The binder covered a patch of a C40 family peptidase where loops and strands met a short stretch of helix, a surface that mixed exposed arginines with aromatic and aliphatic side chains. The binder itself was a minibinder of 63 residues.

Target sequence: MTQAEQIVASARKAIGTKWVHQGRSEDGLDCAGLVIKIGNELGLLDWDIKDYERKASMSAMLDICREHLTEIPRVALQPGDLVVLRFKDTNHIGIIGDYPHGGLSIIHAQATAPRRVGENRFCDDWMKLIGCRLAGCFRFPERVR

Starting binder sequence: MKRVNKKEIKELAKKILGEDADEFDEWLEEAEVGEDEEFSLETVLDEIEDFKTTAERMRAAEA

Here is the predicted structure of the unmutated complex.
């Protein structure tokens, strides 16, 4: 399996997990927690520093992503990549997958109903429906060796 | 391409989600969808089905 396939498979395994503020385990995850859990499990990520985690500032999310990940243009998005979404008062992060009916999906832990990790179609119409805009696109560093 | 408004979205959710429709309606209100806003039917149906899948996985995980 490619790295991208491993990321998506791990994210899909988490579907149904409860949303828990600052959650980082199978018992509960928040949006950043899903990404951190998968990155740690696959050896791709080491940026979940406890001080950042406890502060949980959504306004800093883009800066952290730019420090630890590769920023990419939207046209380059592929399954296994990450998107940061801007809502009115918060930022949100999710993992891009391959949507069953074609195009891209987003796998993410949502604080709104159903308050679970889920997978939604990722497109402009979906972002309009949920009230957000795309703030940034990112890619995990490749695992060497 | 057929478009639907908030009222039509709620009607579709009730038919498809049954008992889960109230939670979907809660989500729709949290998203602050305008009464006159319109969305593609395809996107709305995908969202309803994705919500159903998540709810089924949630119940399976709690069993």
């Amino acid at each position: 399996m490619t790295q991208a396939e491993q990321i998506v498979a791990s994210a899909r395994k988490a579907i149904g997990t409860k949303w828990v503020h600052q959650g980082r385990s199978e018992d509960g995850l928040d949006c950043a927690g899903l990404v951190i859990k998968i990155g740690n499990e696959l050896g791709l990520l080491d940026w979940d520093i406890k001080d950042y985690e406890r502060k949980a500032s959504m306004s800093a999310m883009l800066d952290i992503c730019r420090e630890h990940l590769t920023e990419i243009p939207r046209v380059a998005l592929q399954p296994g990549d990450l998107v940061v979404l801007r809502f009115k008062d918060t930022n949100h992060i999710g993992i891009i997958g391959d949507y069953p009916h074609g195009g891209l999906s987003i796998i993410h832990a949502q604080a709104t109903a159903p308050r679970r990790v889920g997978e939604n179609r990722f497109c402009d119409d979906w972002m309009k429906l949920i009230g957000c805009r795309l703030a940034g696109c990112f890619r995990f560093p490749e695992r060497v060796r | 391409m057929k478009r639907v408004n908030k009222k039509e979205i709620k009607e579709l959710a009730k038919k498809i989600l049954g008992e889960d429709a109230d939670e979907f309606d809660e989500w729709l209100e949290e998203a602050e969808v305008g009464e006159d806003e319109e969305f593609s039917l395809e996107t709305v149906l995908d969202e309803i089905e994705d919500f159903k899948t998540t709810a089924e996985r949630m119940r399976a995980a709690e069993a």

The binder's second helix lay against the target's T112–P114 loop and reached L129 and I130. A connecting loop passed over the target helix at D125, K128 and L129, and the binder's third helix crossed target strand residues Y99, R116 and E119–R121. Nothing here was measured: the structures and effects on binding came from a structure prediction model and are presumably sensible estimates. Each variant was made from, and compared with, the best design up to that point, called the parent sequence. All substitutions were in the binder.

## Variant 1: E42D

E42, early in the third helix, formed a salt bridge with the target's R121. Shortening it to aspartate left predicted binding about the same. D42 hardly reached the arginine, which suggested that this bridge was dispensable, and the substitution was not kept.

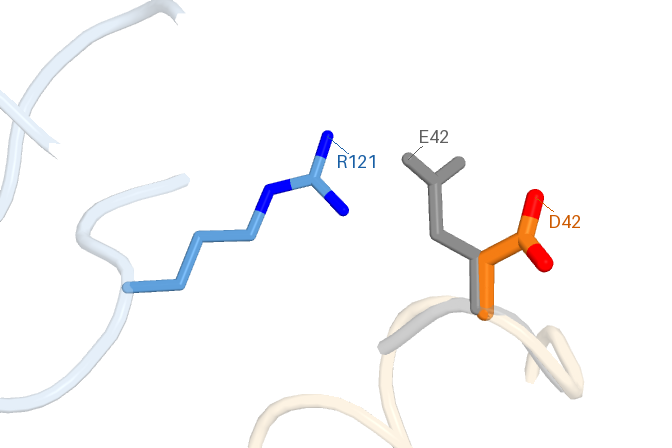
E42D beside target R121, with the old side chain in gray, the new one in orange and the target's residues in blue. These views use one predicted model apiece and draw its polar contacts as dashes; the text follows the consensus of the predictions, so the two can differ.

## Variant 2: M58W

Near the other end of that helix, M58 rested against target R116. The tryptophan variant scored level with the parent sequence and was set aside. W58 lay on the same arginine, so the larger ring apparently added nothing useful.

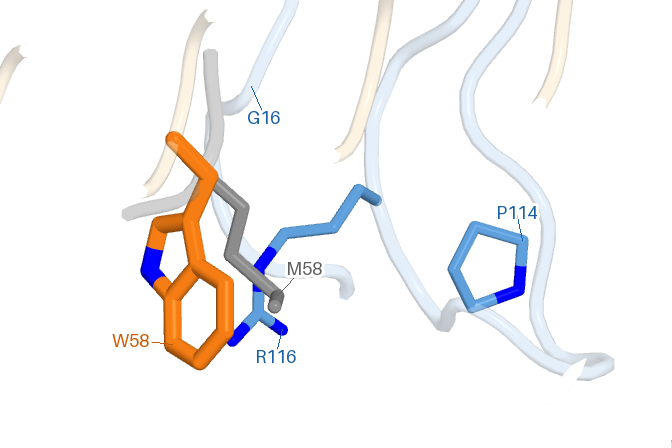
M58W with target G16, P114 and R116.

## Variant 3: S40P

S40, in the connecting loop, made a hydrogen bond to target D125. Proline here was predicted to boost binding greatly, and the variant became the parent sequence. P40 packed against D125 without the hydrogen bond, and the binder's E38 backbone also lost its bond to target K128. The contacts alone did not explain the gain, but proline restricts the backbone and may have held the loop in a shape suited to the target.

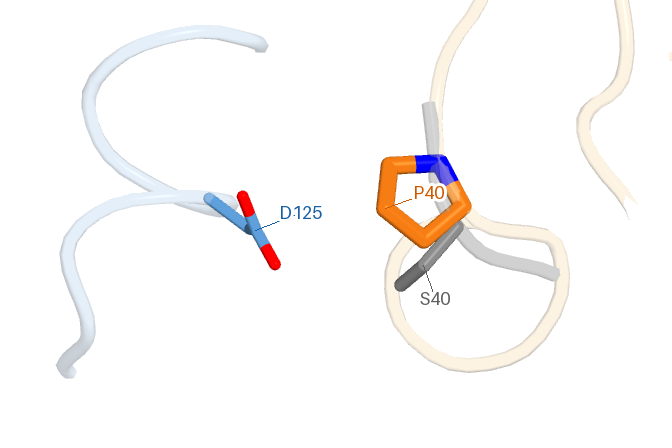
S40P next to target D125.

## Variant 4: P40R

The proline lying against target D125 was next replaced by arginine. This variant scored below the parent sequence, so proline stayed. Although R40 formed a salt bridge with D125, an exposed charge pair was probably worth less than the ring's constraint on the loop.

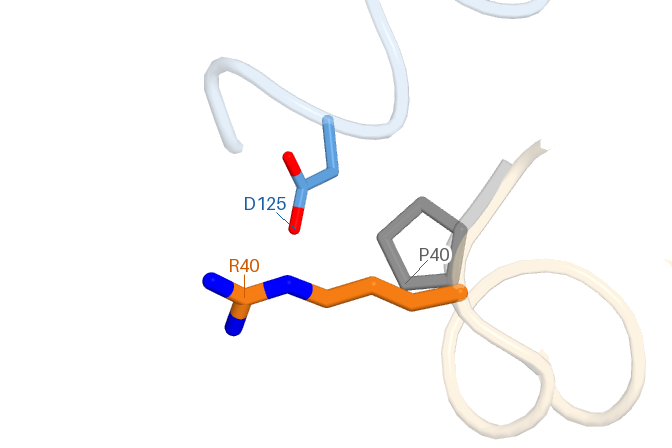
P40R next to target D125.

## Variant 5: M58A

M58, still resting on target R116, was trimmed to alanine. The substitution was predicted to boost binding and was carried forward. A58 kept the contact with R116 and also touched target G16. The helix may have settled more comfortably against the loop bearing that glycine, though bulk alone was an incomplete explanation, since tryptophan had done no worse than methionine.

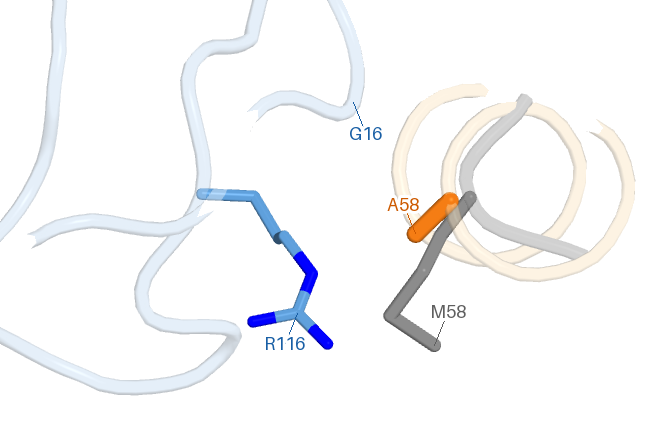
M58A with target G16 and R116.

## Variant 6: D46W and D50R

Two aspartates of the third helix were changed together. D46 touched target Y99 and paired with R121, while D50 hydrogen-bonded to Y99 and the R121 backbone and lay against target E119 and N120. The variant scored far below the parent sequence and was discarded. It could not be placed reliably on the target, so its new contacts were unknown. A bulky ring and a positive charge plausibly suited the surroundings of R121 poorly, but the two effects could not be separated.

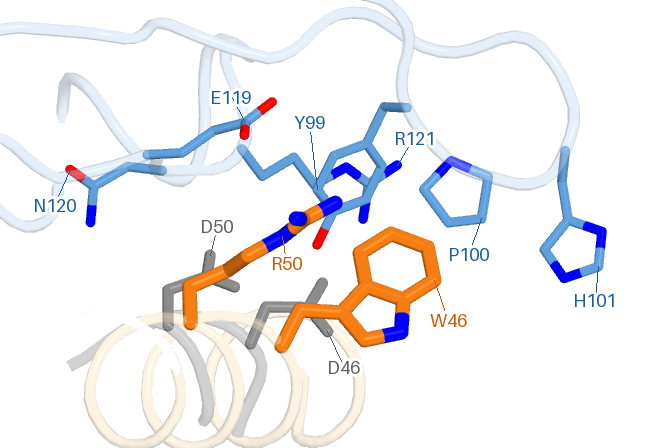
D46W and D50R with target residues including Y99, E119, N120 and R121.

## Variant 7: E26R

The binder's E26, in the second helix, touched target A113 and formed a salt bridge with R115. Reversing its charge made little difference to predicted binding, and glutamate was retained. R26 only grazed A113, and the binder's E30 also lost its bridge to R115. These charge pairs appeared to contribute little.

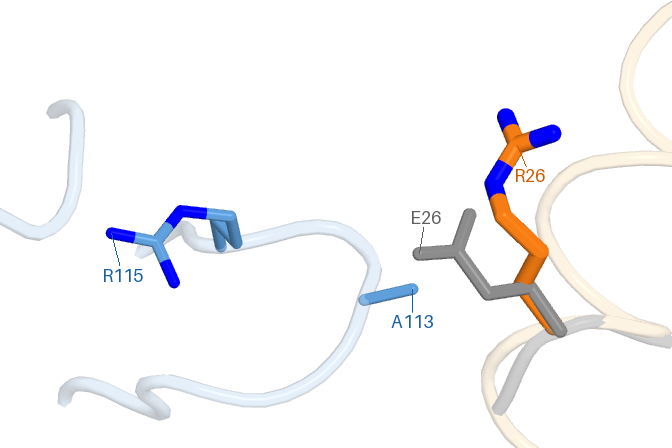
E26R near target A113 and R115.

## Variant 8: E47M and D50N

E47 hydrogen-bonded to target N120 and W126 and touched L129, while D50 bonded to target Y99 and the R121 backbone. Replacing both acids with neutral residues was predicted to diminish binding, and neither substitution was kept. M47 retained only the L129 contact. N50 gave up both of the aspartate's bonds and instead bonded to the backbone of target E119. Disruption of this polar network was the likely cost, though either position could have been responsible.

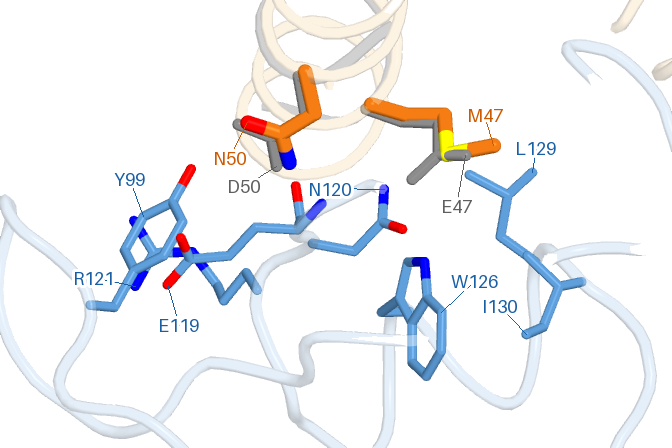
E47M and D50N with target residues including Y99, N120, R121, W126 and L129.

## Variant 9: E47K and F51Y

E47, the partner of target N120 and W126, became lysine, and F51, which lay on target P114, became tyrosine. The pair scored about even with the parent sequence, which remained in place. K47 touched L129 without the hydrogen bonds, and Y51 stayed on P114. Unless tyrosine had offset a loss, the bonds of E47 were expendable, pointing to D50N as the likelier cause of the preceding decline.

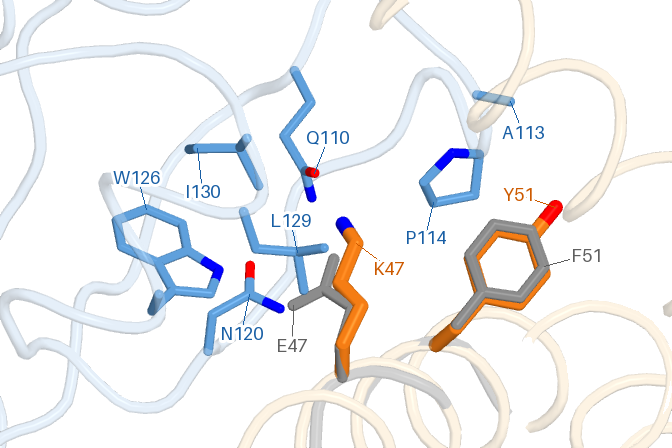
E47K and F51Y with target residues including P114, N120, W126 and L129.

## Variant 10: E23W

E23 lay against target A113 and P114. With tryptophan in its place, predicted binding was essentially unchanged, and the variant was dropped. W23 touched only P114, while the binder's F51 picked up A113, so packing seemed to have been redistributed rather than increased.

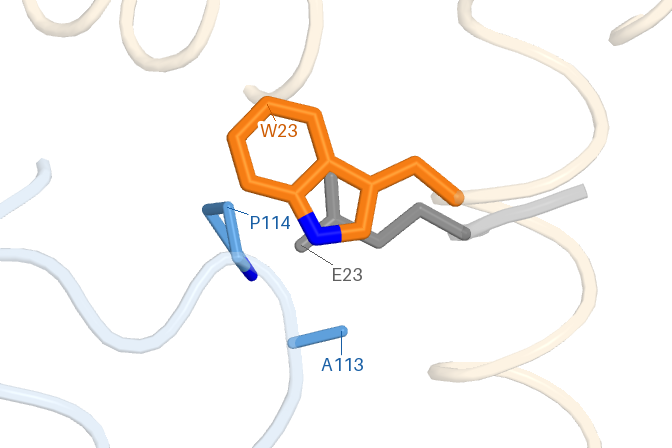
E23W beside target A113 and P114.

## Variant 11: F39M

F39, next to the loop proline, packed against target L129. Methionine at this position was predicted to diminish binding sharply, so phenylalanine was kept. M39 still touched L129, and no change of partners accounted for the fall. A flat, rigid ring may have covered the leucine or supported the loop in a way that a flexible chain could not.

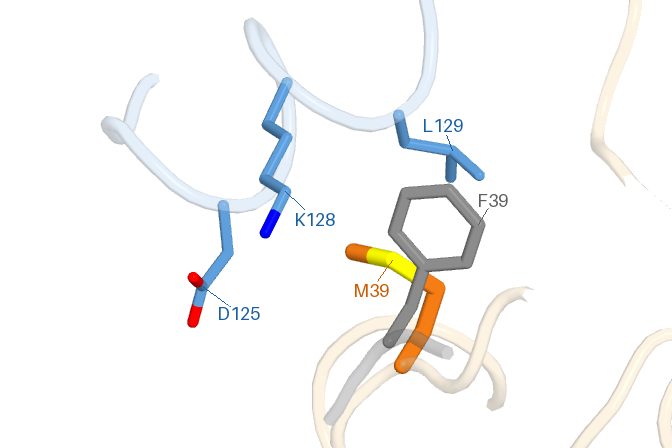
F39M with target D125, K128 and L129.

## Variant 12: E49Y and A58K

E49 had no lasting contact with the target, whereas A58 touched target G16 and R116. Changing them to tyrosine and lysine gave a variant that roughly matched the parent sequence and was not adopted. Y49 likewise found no partner. K58 lay along R116 despite their like charges, and the binder's R57 gained a hydrogen bond to the backbone of target I15. Gains and losses may have cancelled, but in this setting position 58 tolerated a long side chain.

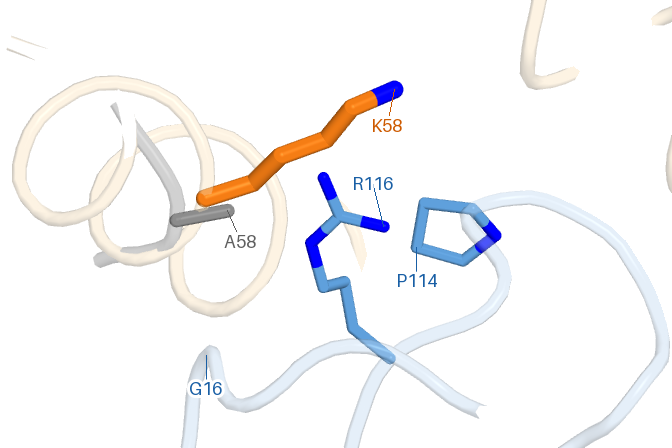
A58K with target G16, P114 and R116.

## Variant 13: E30Q

E30 touched target T112, hydrogen-bonded to the A113 backbone and formed a salt bridge with R115. Its amide counterpart scored neither clearly above nor below the parent sequence and was not kept. Q30 preserved everything but the salt bridge, again suggesting that pairing with R115 mattered little.

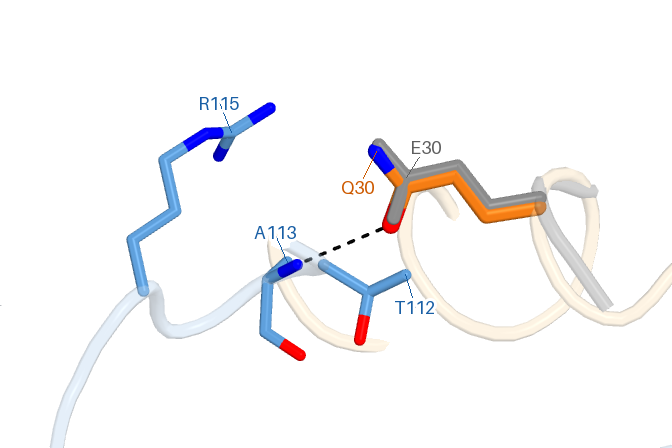
E30Q with target T112, A113 and R115.

## Variant 14: E26A and A31L

The binder's E26 contacted target A113 and R115, while A31 only brushed target L129 and I130. Substituting both had no appreciable effect on predicted binding, and the parent sequence stood. L31 packed against I130, but A26 lost touch with the target. The binder's W27 also left L129, and its E30 left T112 and A113. The new packing might have balanced these losses, or none of them may have counted for much.

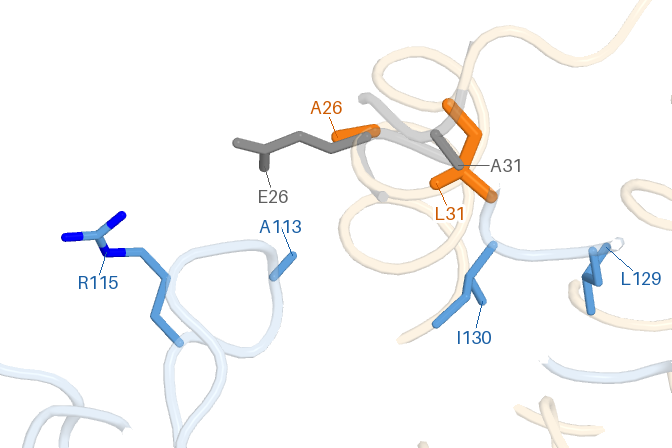
E26A and A31L with target A113, R115, L129 and I130.

## Variant 15: A31L

A31, at the edge of target L129 and I130, was then changed to leucine alone. The variant scored on a par with the parent sequence and was set aside. L31 again reached I130, while the binder's E23 slipped off target A113. Extra hydrophobic bulk here seemed to bring no net benefit.

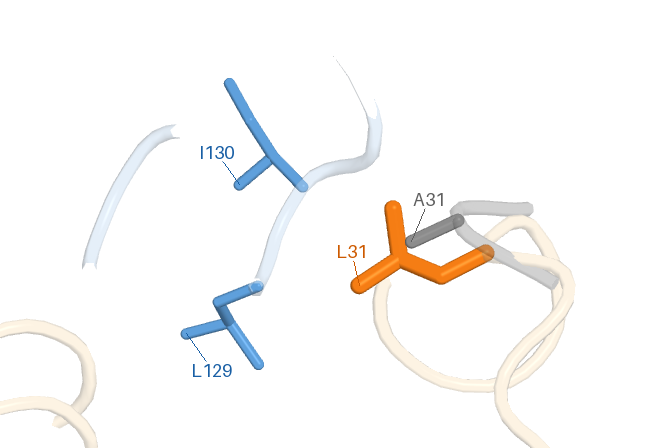
A31L beside target L129 and I130.

## Variant 16: W27M and A61R

W27 packed against target A113, L129 and I130, and A61, near the binder's C terminus, had no steady partner. Together, the substitutions were predicted to boost binding, and both entered the parent sequence. M27 kept only the A113 contact, while R61 hydrogen-bonded to the backbone of target K13 and I15 and lay against G16. Elsewhere, binder residues E23, A31 and F39 gained contacts with target R115, I130 and K128, respectively. Arginine is well suited to bonding with backbone carbonyls and may have anchored the helix end, but methionine could also have eased the fit of its neighbors. Neither was tested alone.

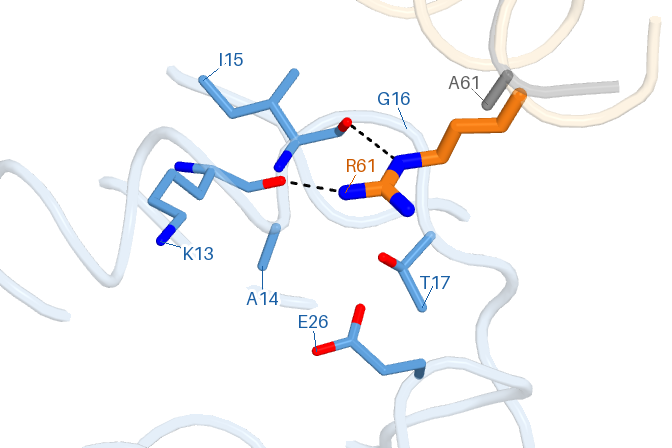
A61R with target residues including K13, I15 and G16.

## Variant 17: D46A

D46 touched target Y99 and formed a salt bridge with R121. Cutting it back to alanine left predicted binding much as it was, and the parent sequence was retained. A46 scarcely reached either residue, and the binder's E23 lost its bridge to target R115. The large decline with D46W and D50R therefore probably arose from the change at position 50 or the bulk of tryptophan, more than from the lost charge at 46.

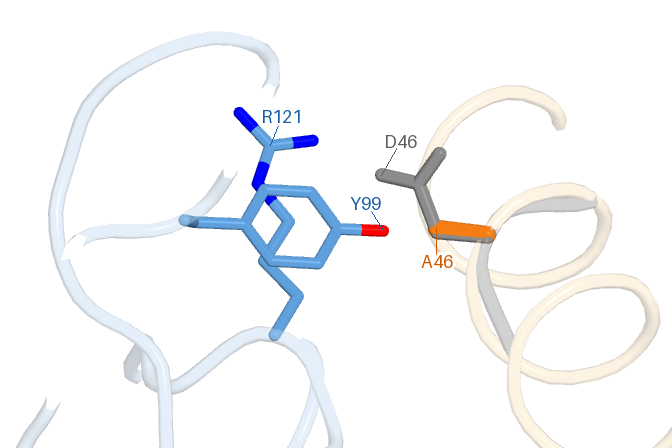
D46A beside target Y99 and R121.

## The resulting interface

The best design was variant 16, which carried W27M, S40P, M58A and A61R. It scored far above the starting binder, and its interface was predicted with confidence.

Final binder sequence: MKRVNKKEIKELAKKILGEDADEFDEMLEEAEVGEDEEFPLETVLDEIEDFKTTAERARAREA

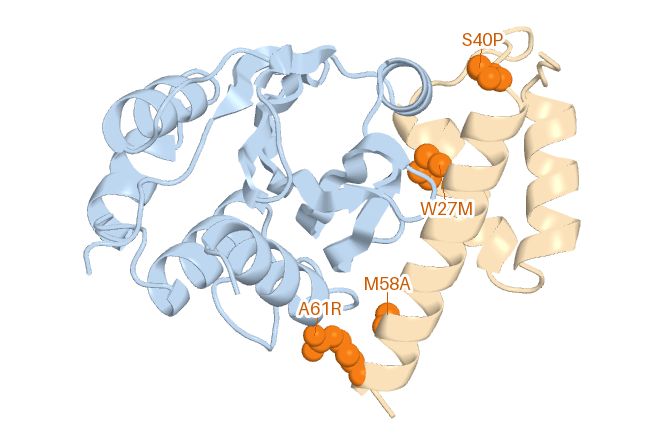
The final complex, with the target in pale blue, the binder in pale orange and the side chains that differ from the start as orange spheres.

The clearest predicted preferences lay in the binder's loop: phenylalanine at 39 against target L129, and proline at 40 against target D125. In the third helix, the predictions favored keeping aspartate at 50, bonded to target Y99 and the R121 backbone, although that position was changed only in pairs. They also favored alanine over methionine at 58, and an arginine at 61 reaching the backbone of target K13 and I15 in combination with methionine at 27.

Individual salt bridges to target R115 and R121 appeared expendable, and larger hydrophobic residues at binder positions 23, 31 and 58 offered no predicted advantage. The predictions argued against replacing the rings at 39 and 40 with flexible chains, against neutralizing 47 and 50 together, and against combining bulk at 46 with a positive charge at 50.